Redesigning a minibinder for a Flavobacteriales protein

Our target was a large polyvalent protein associated domain-containing protein from Flavobacteriales, possibly just one domain of it: MAYITKEEVQEIREKIKSKFPTKDGWKFSIKRENYSGVKIAILQGCVNFQNKAGYSIRPTKETHPYLQQIYSIANAGNHDNSDSMTDYFDVGWYVWLSVGSWDKEYKFLKK

We began with this 63-residue minibinder: GKLKKYKVEIYYFIDGFRLLYPYPERVNADVTARDVWRRAARAARRRARRHGGSFSVRVELAN

The predicted pose of the binder on its target:
């Protein structure tokens, strides 16, 4: 069963905010979810994370490096030996990324 | 009319990413959580199939 501690979530939060600081326009919501994972919502930034009708669920060339970097930070010390083709799931904790949260749209800081 | 607000979360697994598509949905009082879930699941299934991934849906009544 996947499990993440409050201390692990706090470490992820600190590392993400260090790499993407508020002084550069970044805002995040980083929360533990059902003890099994961390939800990371990108609430504000200078990268064009388009989230409108017709939104692709795949990262774009512009957004992929940022999503990958956040994902890598959140997966430090994690493991994921899951294979969905064989229904084998062995994961330390789940990492979920979103652009915006359910009640706060992403704010793109155009300059 | 009196509206209900649902928190809808669509969880996608595509290209090794676990991507969350969260949004609010306002519906008339006679629309059930199951109706909201079915609508979201139908849309999610089409998108996941198009991209070769999988999905799940969570719906919660919001305050």

The site centered on a target strand, where L97 formed backbone hydrogen bonds with R18 and L20 of the binder's second strand. At one end, binder F17 sat among target P59, H64, L67, Q68 and Y71. At the other, binder K5, K7, P22, P24 and A62 gathered around target W102. Salt bridges joined binder E9, D15 and R18 to target K39, R58 and D80, respectively. All the structures and outcomes here were computed, and none was measured.

The first variant changed the second strand with R18L, L19F and L20M, and it scored below the starting design. L18 still touched target W96 but lost Y94, the salt bridge to D80 and the backbone bond to L97. M20 kept its backbone bond but left target W96, while F19 made little contact. Looser anchoring of this strand probably explained the drop.

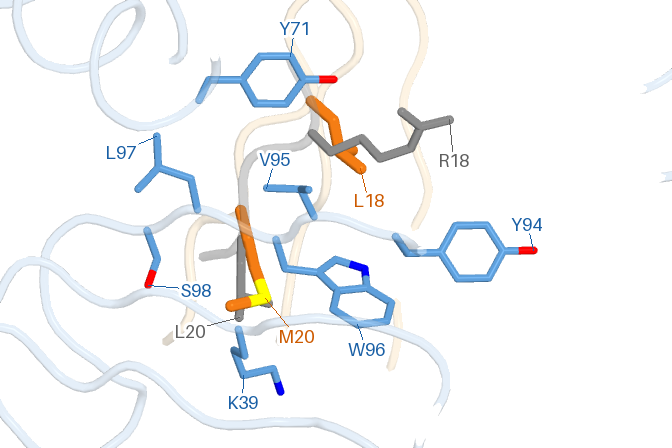
Binder changes R18L and L20M near target K39, Y94, W96 and L97, with old side chains gray, new ones orange and target residues blue. These views use one predicted model apiece and draw its polar contacts as dashes; a bond that most other predictions lack is treated as absent in the text.

With K7G, E9M and F17N, the design was predicted to bind far worse. No reliable complex emerged, so we can reason only from the old contacts. E9M removed the first-strand charge that paired with target K39, and F17N offered a small polar group to a largely nonpolar patch.

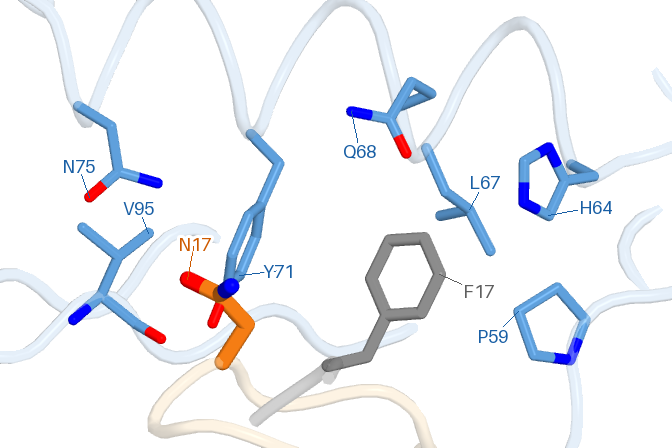
Binder F17N, laid onto the earlier pose, near target P59, L67 and Y71.

K7Y, L20Q and Y23L also made a far poorer predicted binder, with no dependable placement. Binder L20 had rested against target K39, W96 and S98, and glutamine may have been too polar there, though the other changes could have contributed.

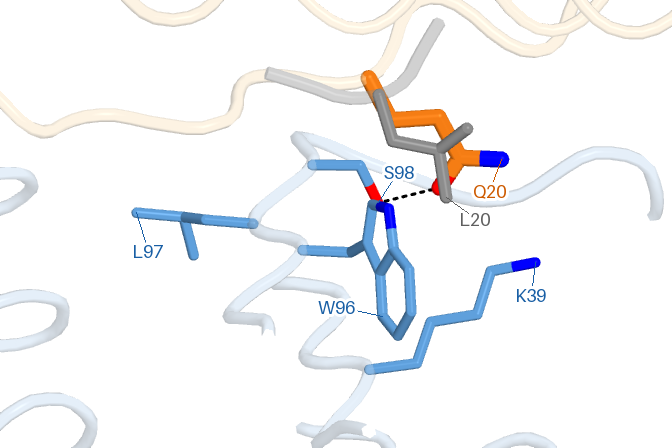
Binder L20Q beside target K39, W96 and S98.

The pair K7Q and L20I was predicted to be about neutral, so the starting design remained the running best. Q7 stayed on target W102 and removed a positive charge near K39. I20 kept target K39, W96 and the backbone bond, suggesting that a branched hydrophobic residue fit. Elsewhere, gains and losses may have cancelled: binder Y21 reached target Y55, for instance, while binder Y11 left target K39.

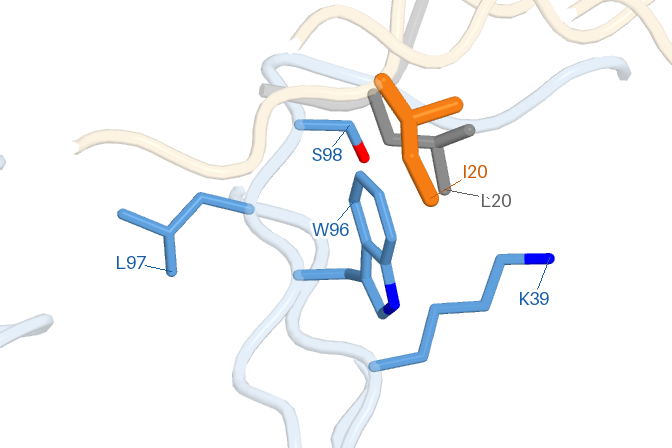
Binder L20I with target K39, W96 and L97.

Next came F17L, R18Q and Y21N, which together scored far below the start. The model could not place this binder with confidence. Glutamine could not replace arginine's salt bridge to target D80, but the loss could not be pinned on any one change.

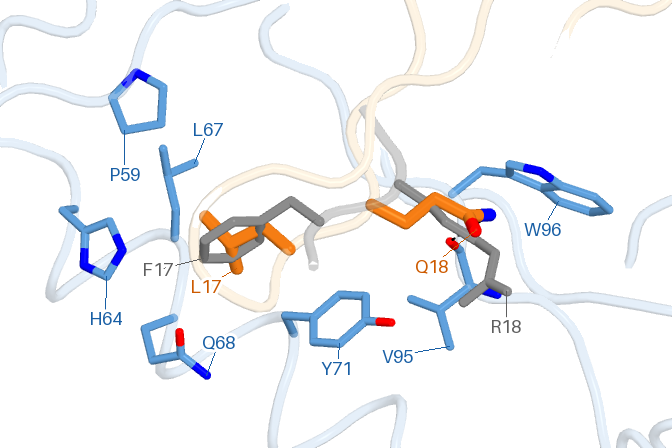
Binder R18Q and F17L near target L67, Y71 and W96.

Combining E9R, D15G and F17A was predicted to be strongly deleterious. The binding geometry was unresolved, but the chemistry suggested reasons. E9R reversed the charge facing target K39, D15G removed the loop's partner for target R58, and alanine left little to fill phenylalanine's space.

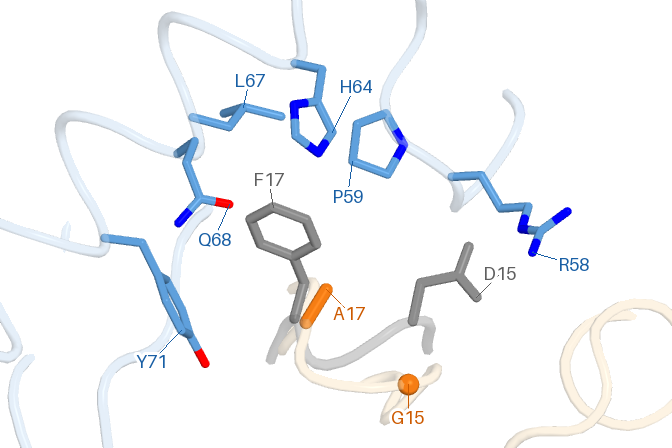
Binder F17A and D15G, laid onto the earlier pose, near target R58, H64 and Y71.

K7F with L20P came out far behind in the prediction, again without a trustworthy complex. Proline has no backbone amide hydrogen and fits strands poorly, so at position 20 it plausibly disrupted pairing with target L97.

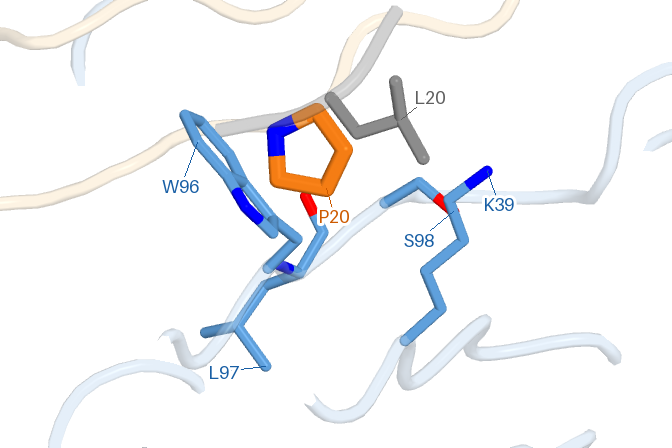
Binder L20P, laid onto the earlier pose, beside target W96 and L97.

A variant carrying P22I and H51E scored far below the running best. Binder P22 had fitted against target S98, S101 and W102, and H51, on the binder's helix, against target I57 and R58. Either fit may have been spoiled, but the new arrangement was too uncertain to tell.

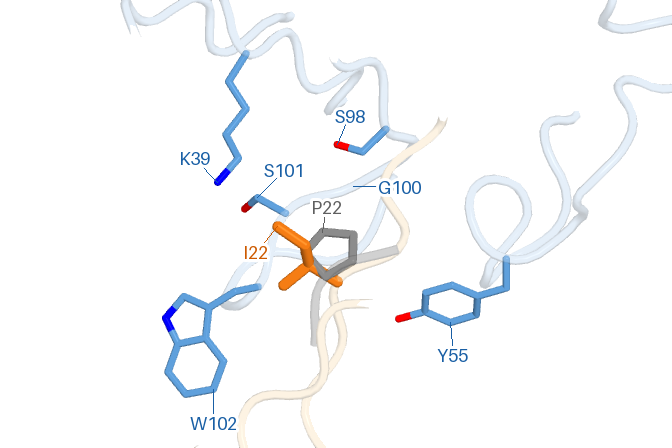
Binder P22I near target S98, S101 and W102.

I14F, Y23D and A62E were likewise predicted to bind far worse, with no settled position on the target. The first enlarged a side chain that had touched target I57, and the others introduced acids near target W102. Crowding or poorly accommodated charge may have been responsible.

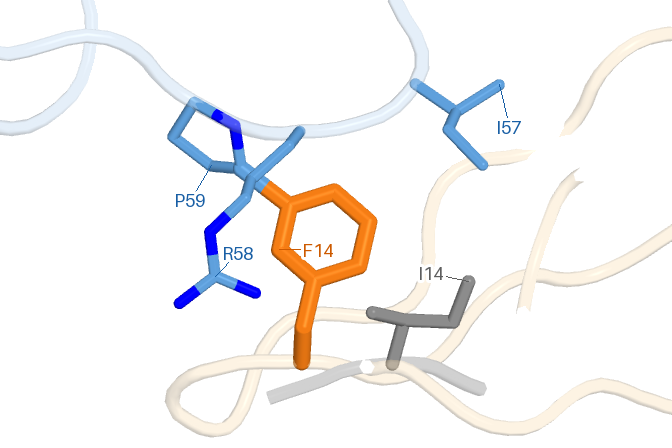
Binder I14F beside target I57, R58 and P59.

E9Y, R18N and L20D gave a much poorer predicted binder and no credible complex. They removed the charges that had paired with target K39 and D80, and put an acid where leucine had covered target W96. Each was a plausible cost.

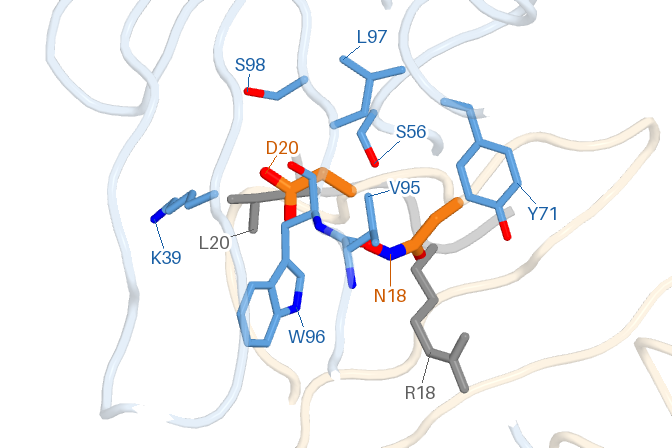
Binder R18N and L20D near target K39, W96 and L97.

F17M with Y21E came out far ahead in the prediction and became the running best. The flexible M17 kept target L67, Q68 and Y71 while giving up P59 and H64, and binder I14 and L19 now met target P59. Whereas Y21 had only grazed the target, E21 lay against target Y55 and hydrogen-bonded to its backbone. The new bond, the repacking or both may have helped, and both changes were carried forward.

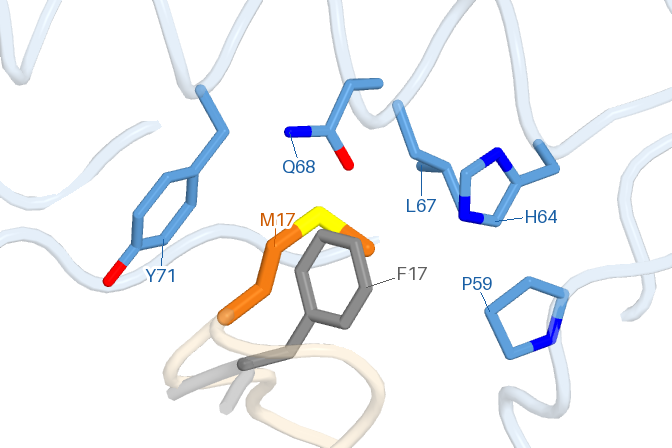
Binder F17M among target P59, H64, L67, Q68 and Y71.

On that background, K7Q, P22A and Y23W were predicted to be deleterious. Q7 still touched target W102, and W23, like the tyrosine before it, hardly did. A22 kept target W102 but lost S98 and S101, suggesting that proline's ring filled this corner better.

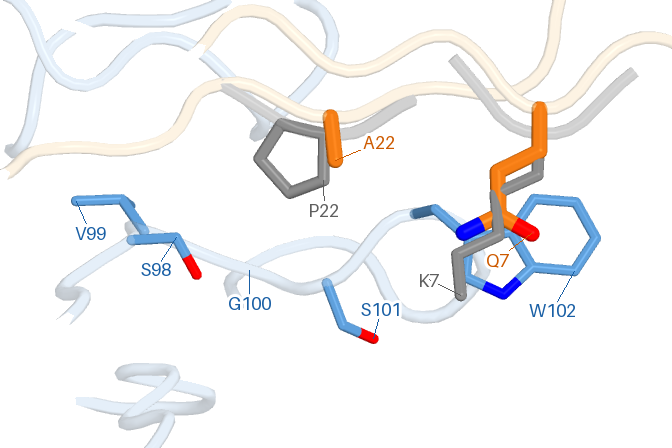
Binder P22A and K7Q near target S98, S101 and W102.

K7L and H51L scored far below the running best. The leucines kept their predecessors' packing partners, target W102 and R58, respectively. Elsewhere, binder R18 lost its salt bridge to target D80, while binder R58 gained one to target E33. These contacts did not readily explain so large a fall.

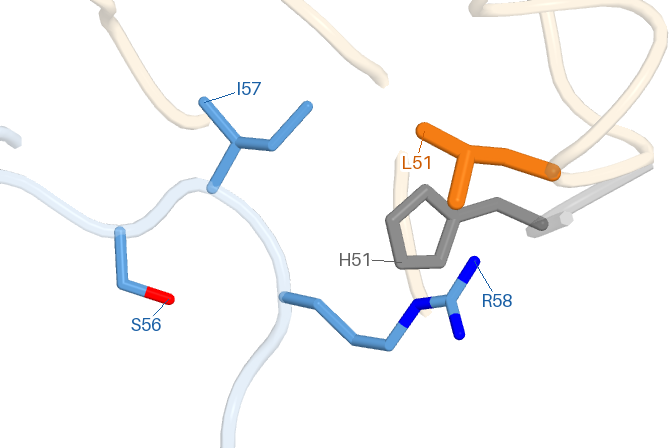
Binder H51L beside target S56, I57 and R58.

With E21L, P22R and P24A, the design was predicted to bind much worse. L21 lay along target Y55, S56 and I57 without the hydrogen bond, R22 brought positive charge near target K39, and A24 let go of target W102. The binder shifted, and its E9 lost the salt bridge to target K39. Repulsion and the missing prolines may both have unsettled this end.

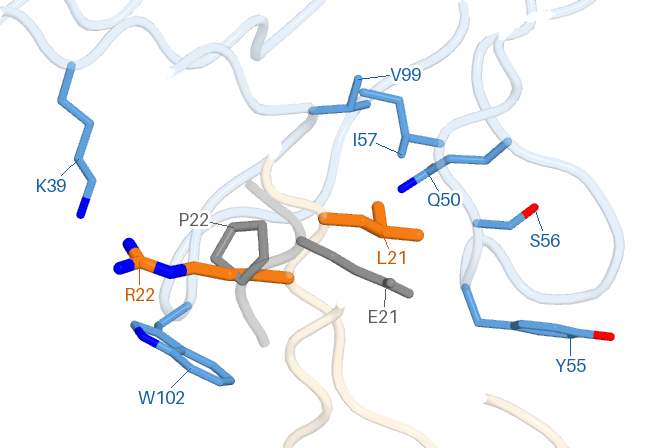
Binder E21L and P22R near target K39, Y55 and W102.

R18M, E21R and H51Y scored about level with the running best and were not kept. M18 lost the bridge to target D80 but preserved contact with W96 and the backbone bond to L97. R21 lay against target Y55 and I57 without the former hydrogen bond, and Y51 stayed on target R58. Neither lost interaction therefore seemed indispensable, although new contacts, including a bridge from binder R58 to target E33, may have compensated.

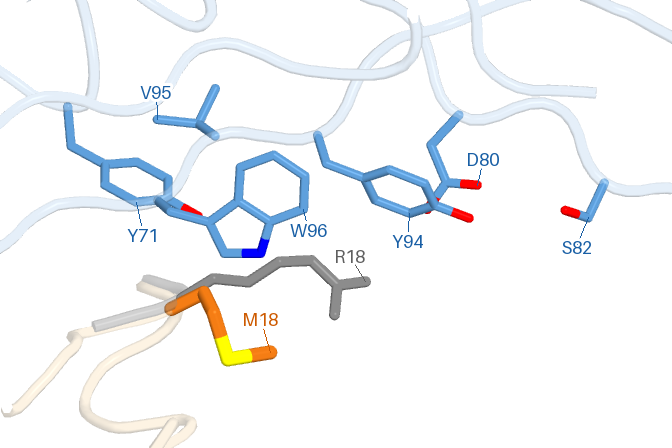
Binder R18M with target Y71, D80, Y94 and W96.

E9Y, L20F and R47F came out behind in the prediction. F20 touched more of the target strand, but Y9 gave up the salt bridge to target K39. On the binder's helix, F47 traded a hydrogen bond to the backbone of target G54 for packing against target R58 and P59. The gains apparently did not repay those polar losses.

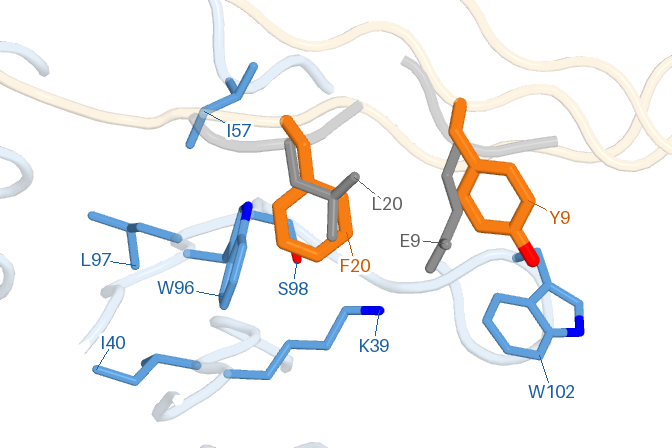
Binder L20F and E9Y near target K39, W96 and W102.

F13R, L20I and Y23W together were predicted to be beneficial, giving a new running best. I20 exchanged contact with target S98 for W96 while holding K39 and the backbone bond. R13 made no lasting target contact, and W23 only brushed target W102. Packing against target W96 may have helped, but L20I had also appeared in a neutral variant, so the source of the gain remained unclear.

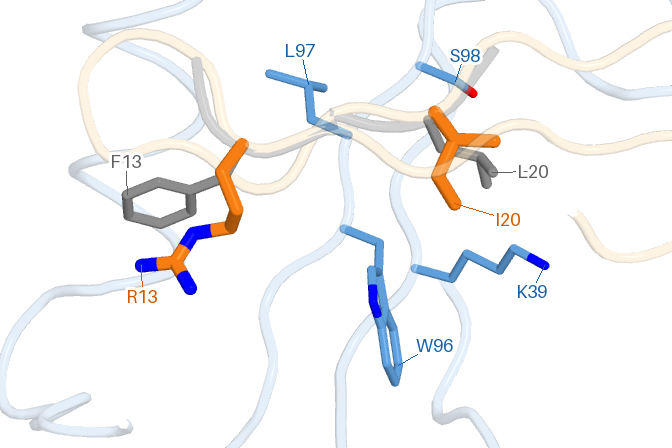
Binder L20I and F13R, shown with target K39, W96, L97 and S98.

That design was the best overall. Carrying F13R, F17M, L20I, Y21E and Y23W, it had a confidently modelled interface and was predicted to bind far better than the start: GKLKKYKVEIYYRIDGMRLIEPWPERVNADVTARDVWRRAARAARRRARRHGGSFSVRVELAN

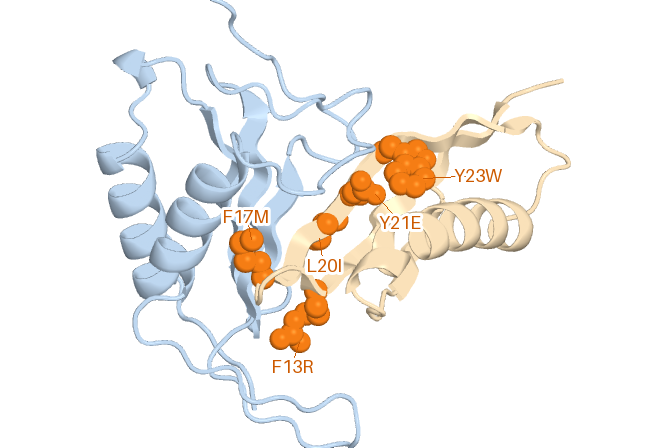
The final complex, with the target pale blue, the binder pale orange and side chains that differ from the start as orange spheres.

So what did this target want? The predictions favored a binder strand paired with target L97 through positions 18 and 20. They favored a sizeable hydrophobic residue at 17, methionine in the best design, against target L67 and Y71, and isoleucine or leucine at 20. Position 18 suited a long side chain over target W96, with arginine also reaching D80. Glutamate at 21 accompanied the largest gain, although in the final complex it rested on target I57 without its earlier hydrogen bond. The best design also kept prolines at 22 and 24 against target W102, an acid at 9 facing target K39, and arginine at 47 bonded to the target backbone.

The predictions disfavored variants with small or polar residues at 17, polar residues or proline at 20, or replacements for binder E9 or P22. Because every variant combined changes, these preferences remain inferences about the individual positions.